The starting design was a 71-residue minibinder that lay with its first and third helices across the β-strands of a bacterial Cupin 2 conserved barrel domain-containing protein. All structures and binding effects described here came from computation, not from measurement.

Target sequence: MVDEAADPKGNPIGTELVYEDDSVRVWRIELAPGETAGWHTHYLDYTTVVVEGDLVERPNADGTVDRIEVTPGAIMRWNQGTLRHALRNIGSKTFRNVIVEVKGRRTGAREAPAGA

Starting binder sequence: EEEEEEEEDDDDEEEYILELIYERADEIEKATIEELKELMEEYKEDMGTSSLARVMYIIAEEVLEVKEAKQ

This is the structural model for those sequences.
């Protein structure tokens, strides 16, 4: 598939970088109905907090596509290393989401680091 | 006699930050506009020294904007 070659260059994880320090990096996404956030890669563990929305579609690098019903206040935890996907608002409401990346799990990092 | 051994375990962020965000975001989503503003003032007091407080303030701002637009 073309997914791995299509990323022109590390699109931002969100539509706006809001804050960053040595522990965290915070983005926001705002997508009108039909809008798409371009393909991007998550290298850090992160969580998202849905502020507004109803239905999004998330194409993944491996060719699968997730369809995700969202509600305000929904929280999704992603304890993953590298993930690459795009995001499209296929619902009828504005999709608004806050993404928080964690740069090493400042506290209690359980680097049970098998491969360290 | 009393002992005030406050265990200065300091770091509010000793727990994993993502878990804390998860718990507090639910509180923010369920808060009334007035409660949310009150929470934001608390976060604001700690933002200079706490990444968690800064994150929660940012999330609360986004949620407040949406709640006010619906009211």

On binder helix 1, Leu18, Ile21, Tyr22 and Ala25 covered a surface formed by target Tyr46, Thr47, Val49, Ile75, Val100 and Val102. On helix 3, Val55, Ile58, Ile59, Val63 and Val66 followed an overlapping, valine-rich stretch. Binder Ser51 formed a hydrogen bond with target Asp21, and binder Glu19, Glu62 and Glu65 paired with target arginines. Each step modified the best design found up to then, termed the working design.

Step 1 introduced p.Glu62Thr in helix 3, where the glutamate had formed salt bridges with target Arg28 and Arg96 and rested against Val51 and Val98. With this substitution, predicted binding to the target went up, and the variant became the working design. Thr62 contacted target Val49 and Val98, and the binder shifted, bringing its Ile28 onto target Ile75. A short, β-branched side chain probably suited these valines well enough to outweigh the lost salt bridges.

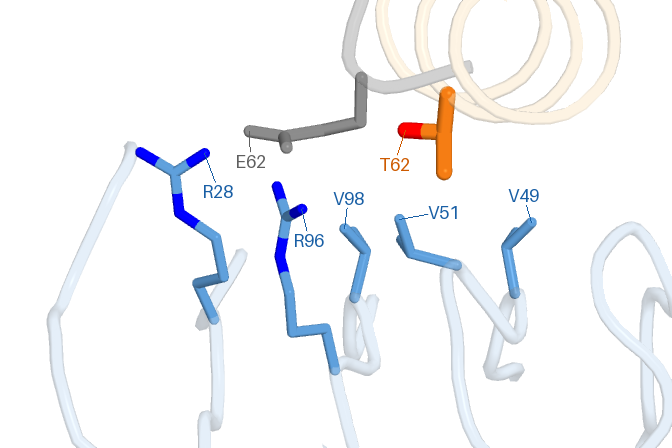
The p.Glu62Thr site, with the old side chain in gray, the new one in orange and target Arg28, Val49, Val51, Arg96 and Val98 in blue. Throughout, dashed lines are the polar contacts of just the one model drawn; some don't hold up in repeat predictions, and the text doesn't count them.

Step 2 combined p.Ile28Val, p.Ile59Leu and p.Glu65Arg. Both isoleucines had touched target Ile75, Ile59 had also met target Val49, and Glu65 had grazed target Val51. For this variant, binding was predicted to deteriorate. In an altered pose, Val28 had no stable partner, Leu59 met target Val49 and Val98, and Arg65 lay near target Arg28. Charge repulsion and lost packing were plausible causes, but could not be separated.

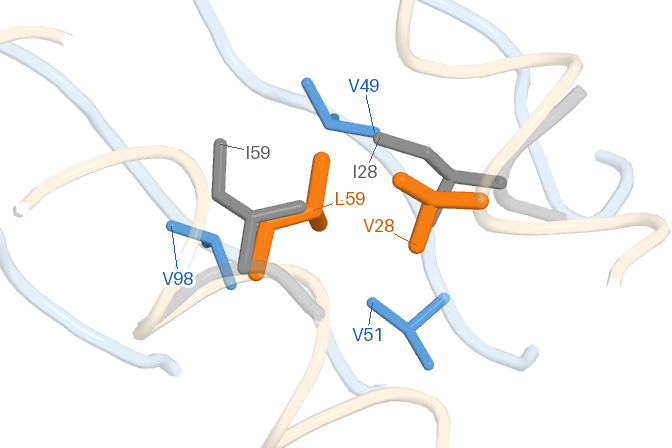
The p.Ile59Leu and p.Ile28Val sites with target Val49, Val51 and Val98, the earlier binder superimposed on the new pose.

Step 3 tested p.Leu18Val in helix 1, at a leucine that had lain against target Asp45 and Val102. Modelled binding worsened. Val18 retained only target Val102, suggesting that this position needed the reach of leucine as well as its hydrophobicity.

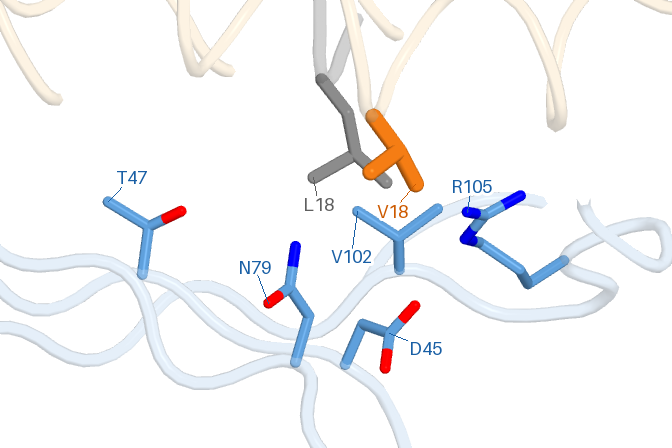
The p.Leu18Val site with target Asp45, Thr47 and Val102.

In step 4, p.Tyr22Phe removed the hydroxyl from a helix 1 ring that had rested on target Arg77. The substitution gave a computed affinity that was roughly conserved, and it was not kept. Phe22 touched target Thr47, Ile75, Met76 and Arg77. The hydroxyl appeared dispensable, and the broader contact brought no evident gain.

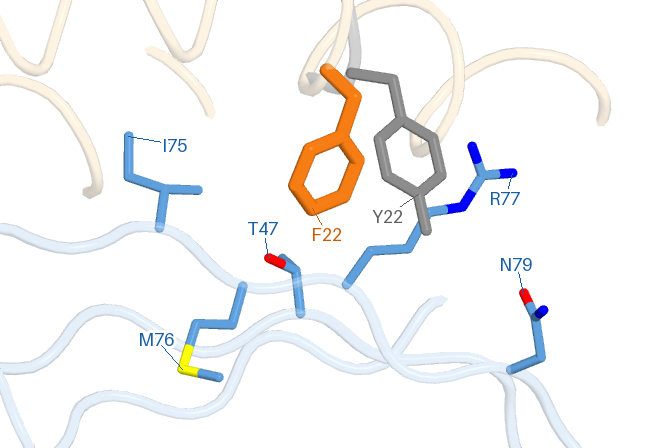
The p.Tyr22Phe site with target Thr47, Ile75, Met76 and Arg77.

Step 5 applied p.Glu15Ala to a helix 1 glutamate lying against target Arg105. Adding it was expected to make binding little different, and the working design stood. Ala15 made no persistent contact, while binder Glu14 picked up target Lys103. The contact with target Arg105 therefore seemed to contribute little.

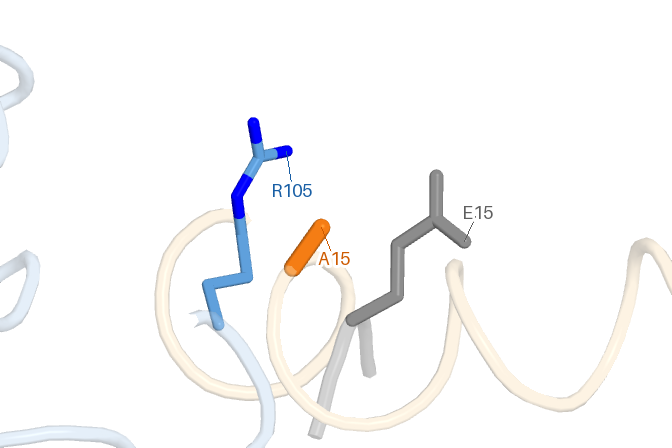
The p.Glu15Ala site with target Arg105.

Step 6 made p.Thr62Met, replacing the threonine seated on target Val49 and Val98. With methionine there, predicted binding went down. Met62 reached target Arg28, Val51 and Val98, much as the original glutamate had, and the binder moved, its Ile59 leaving target Ile75 and its Val66 leaving target Pro72 and Gly73. Since both a charged and a nonpolar long side chain fared worse than threonine, size was the likely constraint.

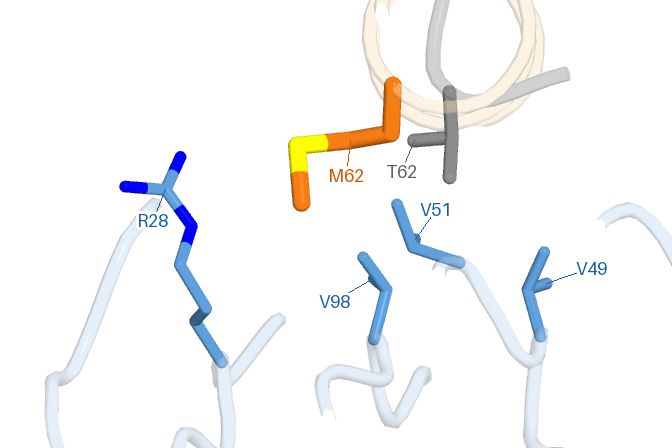
The p.Thr62Met site with target Arg28, Val49, Val51 and Val98.

Step 7 reversed a charge in helix 1 with p.Glu14Arg, where the glutamate had hydrogen-bonded to target Ser23. Modelled binding persisted essentially unchanged, and the variant was set aside. Arg14 formed a salt bridge with target Asp45 and touched Val102 and Gly104, while binder Glu13 took over the bond to target Ser23. This exchange may have made up for the missing glutamate.

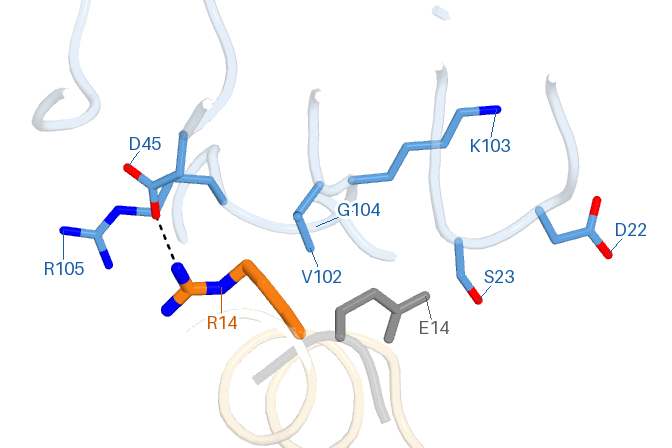
The p.Glu14Arg site with target Ser23, Asp45, Val102 and Gly104.

Step 8 joined p.Glu14Asn, p.Ile58Phe and p.Val63Asn. Glu14 had bonded to target Ser23, while in helix 3 Ile58 had sat on target Val26 and Val63 had skimmed target Val49 and Gly73. Computed binding with this set worsened. Asn14 hydrogen-bonded to the backbone of target Lys103, Phe58 met target Val18, Val26 and Val98, and Asn63 made only glancing contact. A bulky ring among the valines, or an amide beside a nonpolar surface, might have been costly, but no substitution was tested alone.

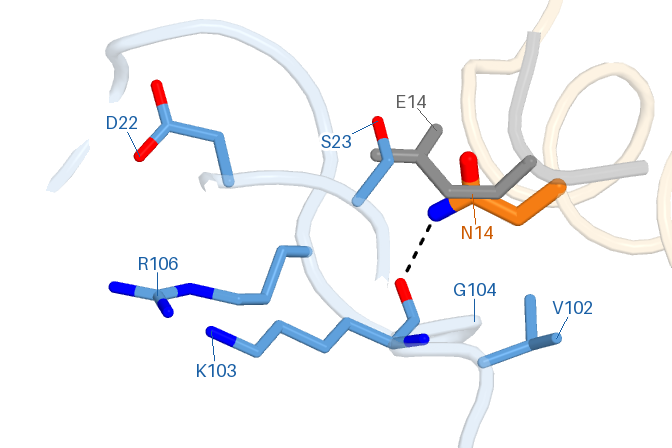
The p.Glu14Asn site with target Ser23, Val102, Lys103 and Gly104.

Step 9 examined p.Val55Lys in helix 3, where the valine had nestled against target Val24 and Val100. Introduced into the binder, it gave a predicted affinity that was severely compromised. The binder could no longer be placed reliably on the target, so no new contacts could be assigned. The likely cause was the cost of burying a long, charged side chain on a hydrophobic patch.

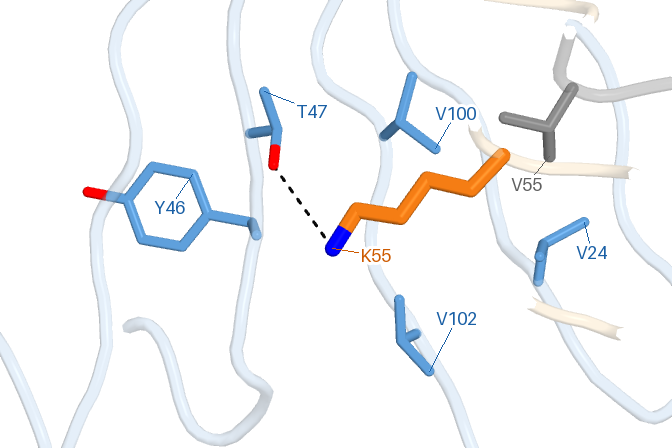
The p.Val55Lys site with target Val24, Tyr46, Thr47, Val100 and Val102.

In step 10, p.Ala25Phe enlarged a helix 1 residue that had touched target Ile75. Adding the ring was predicted to make binding weaker. Phe25 contacted target Val49, Gly73 and Ile75, but the binder was repositioned. Although its Glu19 gained a salt bridge to target Arg77, its Glu14 lost target Ser23 and its Ile28 lost target Ile75. The helix probably ran too close to the target here to accommodate a ring without moving.

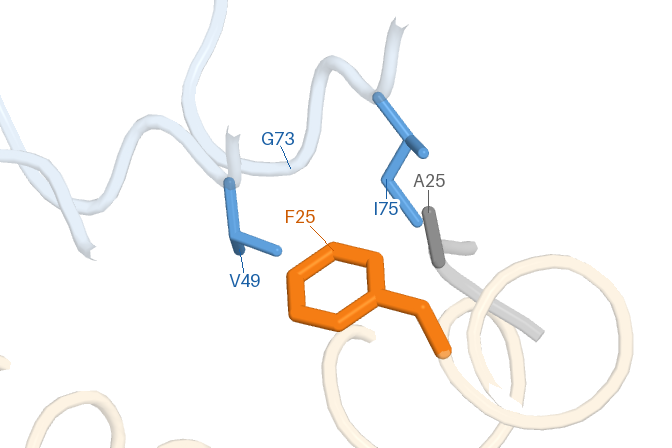
The p.Ala25Phe site with target Val49, Gly73 and Ile75, the earlier binder superimposed on the new pose.

Step 11 combined p.Asp11Glu, p.Tyr22Glu and p.Ile59Leu. Asp11 in helix 1 had lacked a stable partner, Tyr22 had leaned on target Arg77, and Ile59 had met target Val49 and Ile75. For this variant, binding was predicted to improve, and all three substitutions entered the working design. Glu22 formed a salt bridge with target Arg77, Glu11 remained unengaged, and Leu59 only brushed target Val49 and Val100. The charge pair was one possible explanation, but its share was not isolated. Leu59 had now appeared in both a favorable and an unfavorable combination, leaving its own effect unknown.

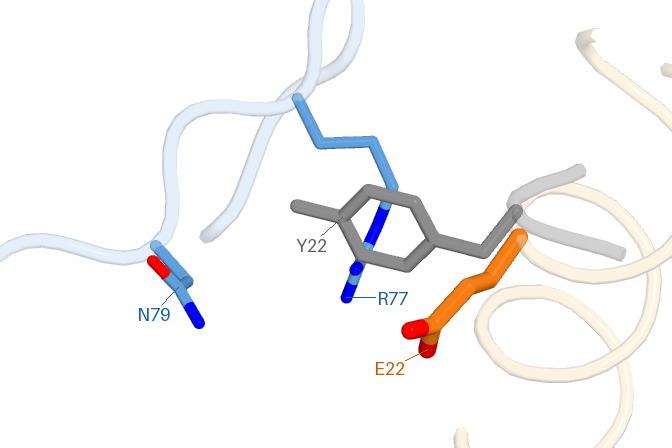
The p.Tyr22Glu site with target Arg77 and Asn79.

Step 12 introduced p.Ser51Tyr in helix 3, where the serine had hydrogen-bonded to target Asp21 and touched Val24. With this change, computed binding went down. Tyr51 lay instead against target Ser23 and Val102, and in the shifted complex binder Glu14 lost those same partners. The ring appeared to displace Glu14 while giving up the serine's bond, and a new salt bridge from binder Arg54 to target Asp21 evidently did not compensate.

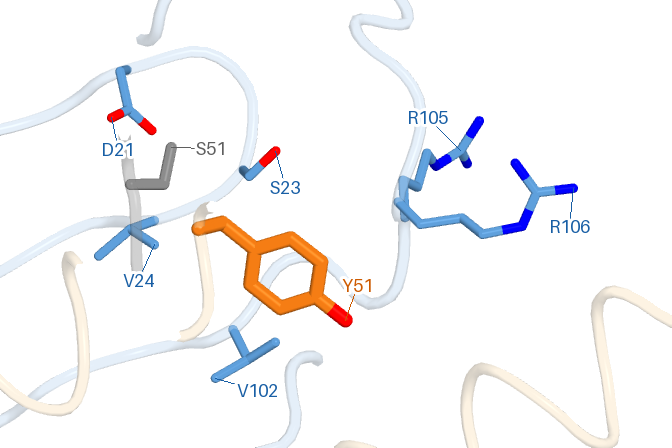
The p.Ser51Tyr site with target Asp21, Ser23, Val24 and Val102.

In step 13, p.Glu22Gln neutralized the residue that had paired with target Arg77. Predicted binding held, and Glu22 was retained. Gln22 still lay against the arginine, without a salt bridge. This argued against the charge pair as the main source of the gain in step 11.

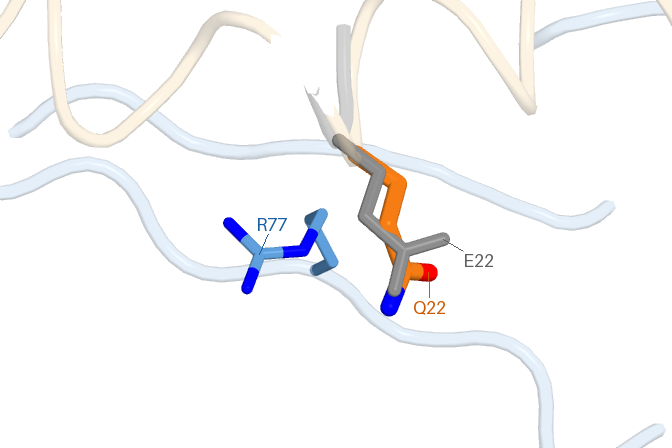
The p.Glu22Gln site with target Arg77.

Step 14 revisited p.Glu15Ala in the updated working design, in which Glu15 had no lasting target contact. The substitution gave a modelled affinity that was largely conserved, and it was not adopted. Ala15 was likewise unengaged. The hydrogen bond from binder Glu29 to the backbone of target Ile75 disappeared, apparently at little cost.

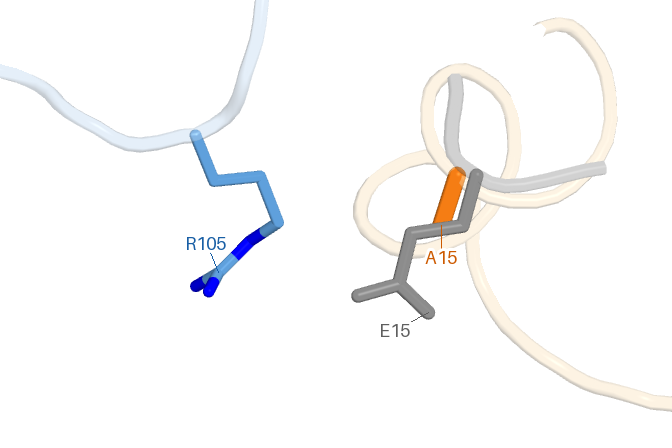
The p.Glu15Ala site shown with target Arg105.

Step 15 tested p.Glu29Ala in helix 1, where the glutamate had contacted target Ala74 and Ile75 and bonded to the latter's backbone. Adding it was predicted to make binding tighter, and it was carried forward. Ala29 settled on target Pro72 and the binder adjusted, bringing its Leu18 onto target Tyr46 and Thr47 and its Ile21 onto target Val100, while its Glu14 left target Ser23 and Lys103. A small side chain beside this target loop probably let helix 1 seat more fully on the strands.

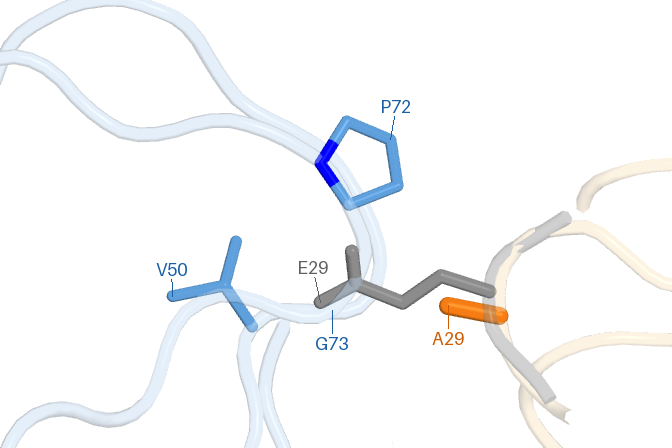
The p.Glu29Ala site with target Val50, Pro72 and Gly73, the earlier binder superimposed on the new pose.

Step 16 made p.Glu15Gly, at a glutamate that by then formed a salt bridge with target Arg105. With glycine there, computed binding stayed about level, and the working design was unchanged. Gly15 scarcely reached the arginine. In agreement with both alanine variants, this side chain seemed to matter little even when paired, perhaps because water competed for the charges.

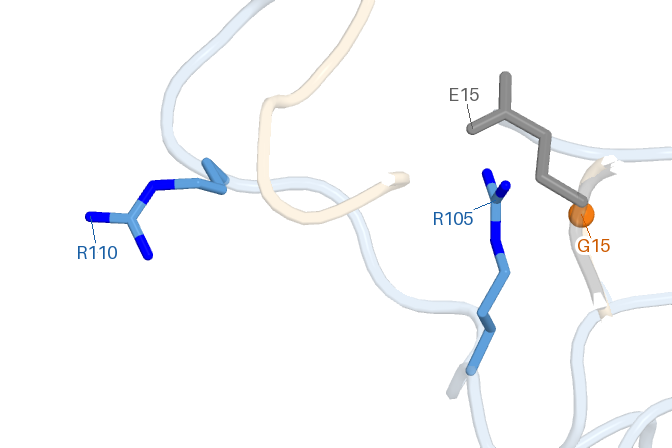
The p.Glu15Gly site with target Arg105 and Arg110.

Step 17 placed p.Lys70Asn at the end of helix 3, where the lysine had formed a salt bridge with target Glu52. For this variant, predicted binding persisted nearly unchanged, and Lys70 was kept. Asn70 made only marginal contact with that glutamate, and binder Leu18 lost target Asp45. This peripheral salt bridge also appeared expendable.

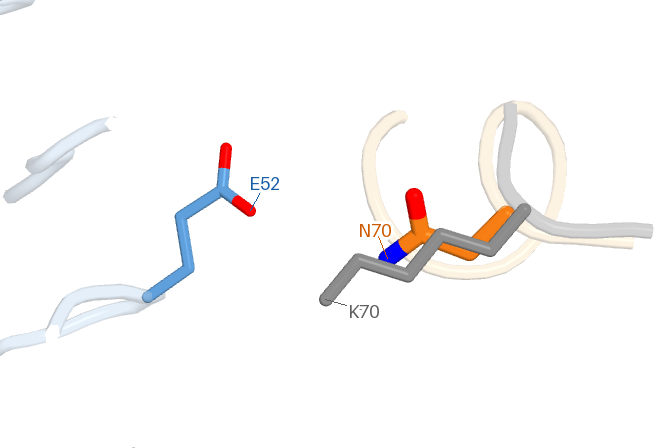
The p.Lys70Asn site with target Glu52.

The best design overall was the one obtained in step 15, carrying p.Asp11Glu, p.Tyr22Glu, p.Glu29Ala, p.Ile59Leu and p.Glu62Thr. It was predicted to bind far better than the starting design, and its interface was modelled with confidence.

Final binder sequence: EEEEEEEEDDEDEEEYILELIEERADEIAKATIEELKELMEEYKEDMGTSSLARVMYILAETVLEVKEAKQ

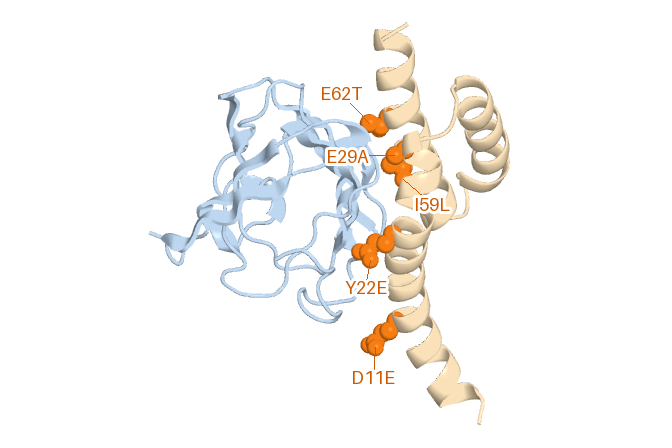
The whole final complex, with the target in pale blue, the binder in pale orange and the side chains that differ from the start as orange spheres.

Taken together, the predictions favored a binder that laid closely fitted aliphatic side chains on the target's valine-rich strands. On helix 1, binder Leu18 and Ile21 together covered target Tyr46, Thr47, Val100 and Val102, with leucine preferred over the shorter valine at position 18. On helix 3, binder Val55 covered target Val24 and Val100, binder Ile58 met target Val18, Tyr19 and Val26, and binder Leu59 met target Val49 and Val98, although positions 58 and 59 were never varied alone.

Around this core, the predictions favored small binder residues: alanine at 25 and 29, near target Val49 and Pro72; serine at 51, hydrogen-bonded to target Asp21; and threonine at 62, which in the final pose bonded to target Arg28 and rested on Val51 and Val98. Charges at binder positions 14, 15, 22 and 70 could be altered with little predicted effect, so a salt bridge or an added contact was a poor guide by itself. The choices to avoid were aromatic rings at 25 and 51, long side chains at 62, glutamate at 29 and, above all, a charged residue such as lysine at 55.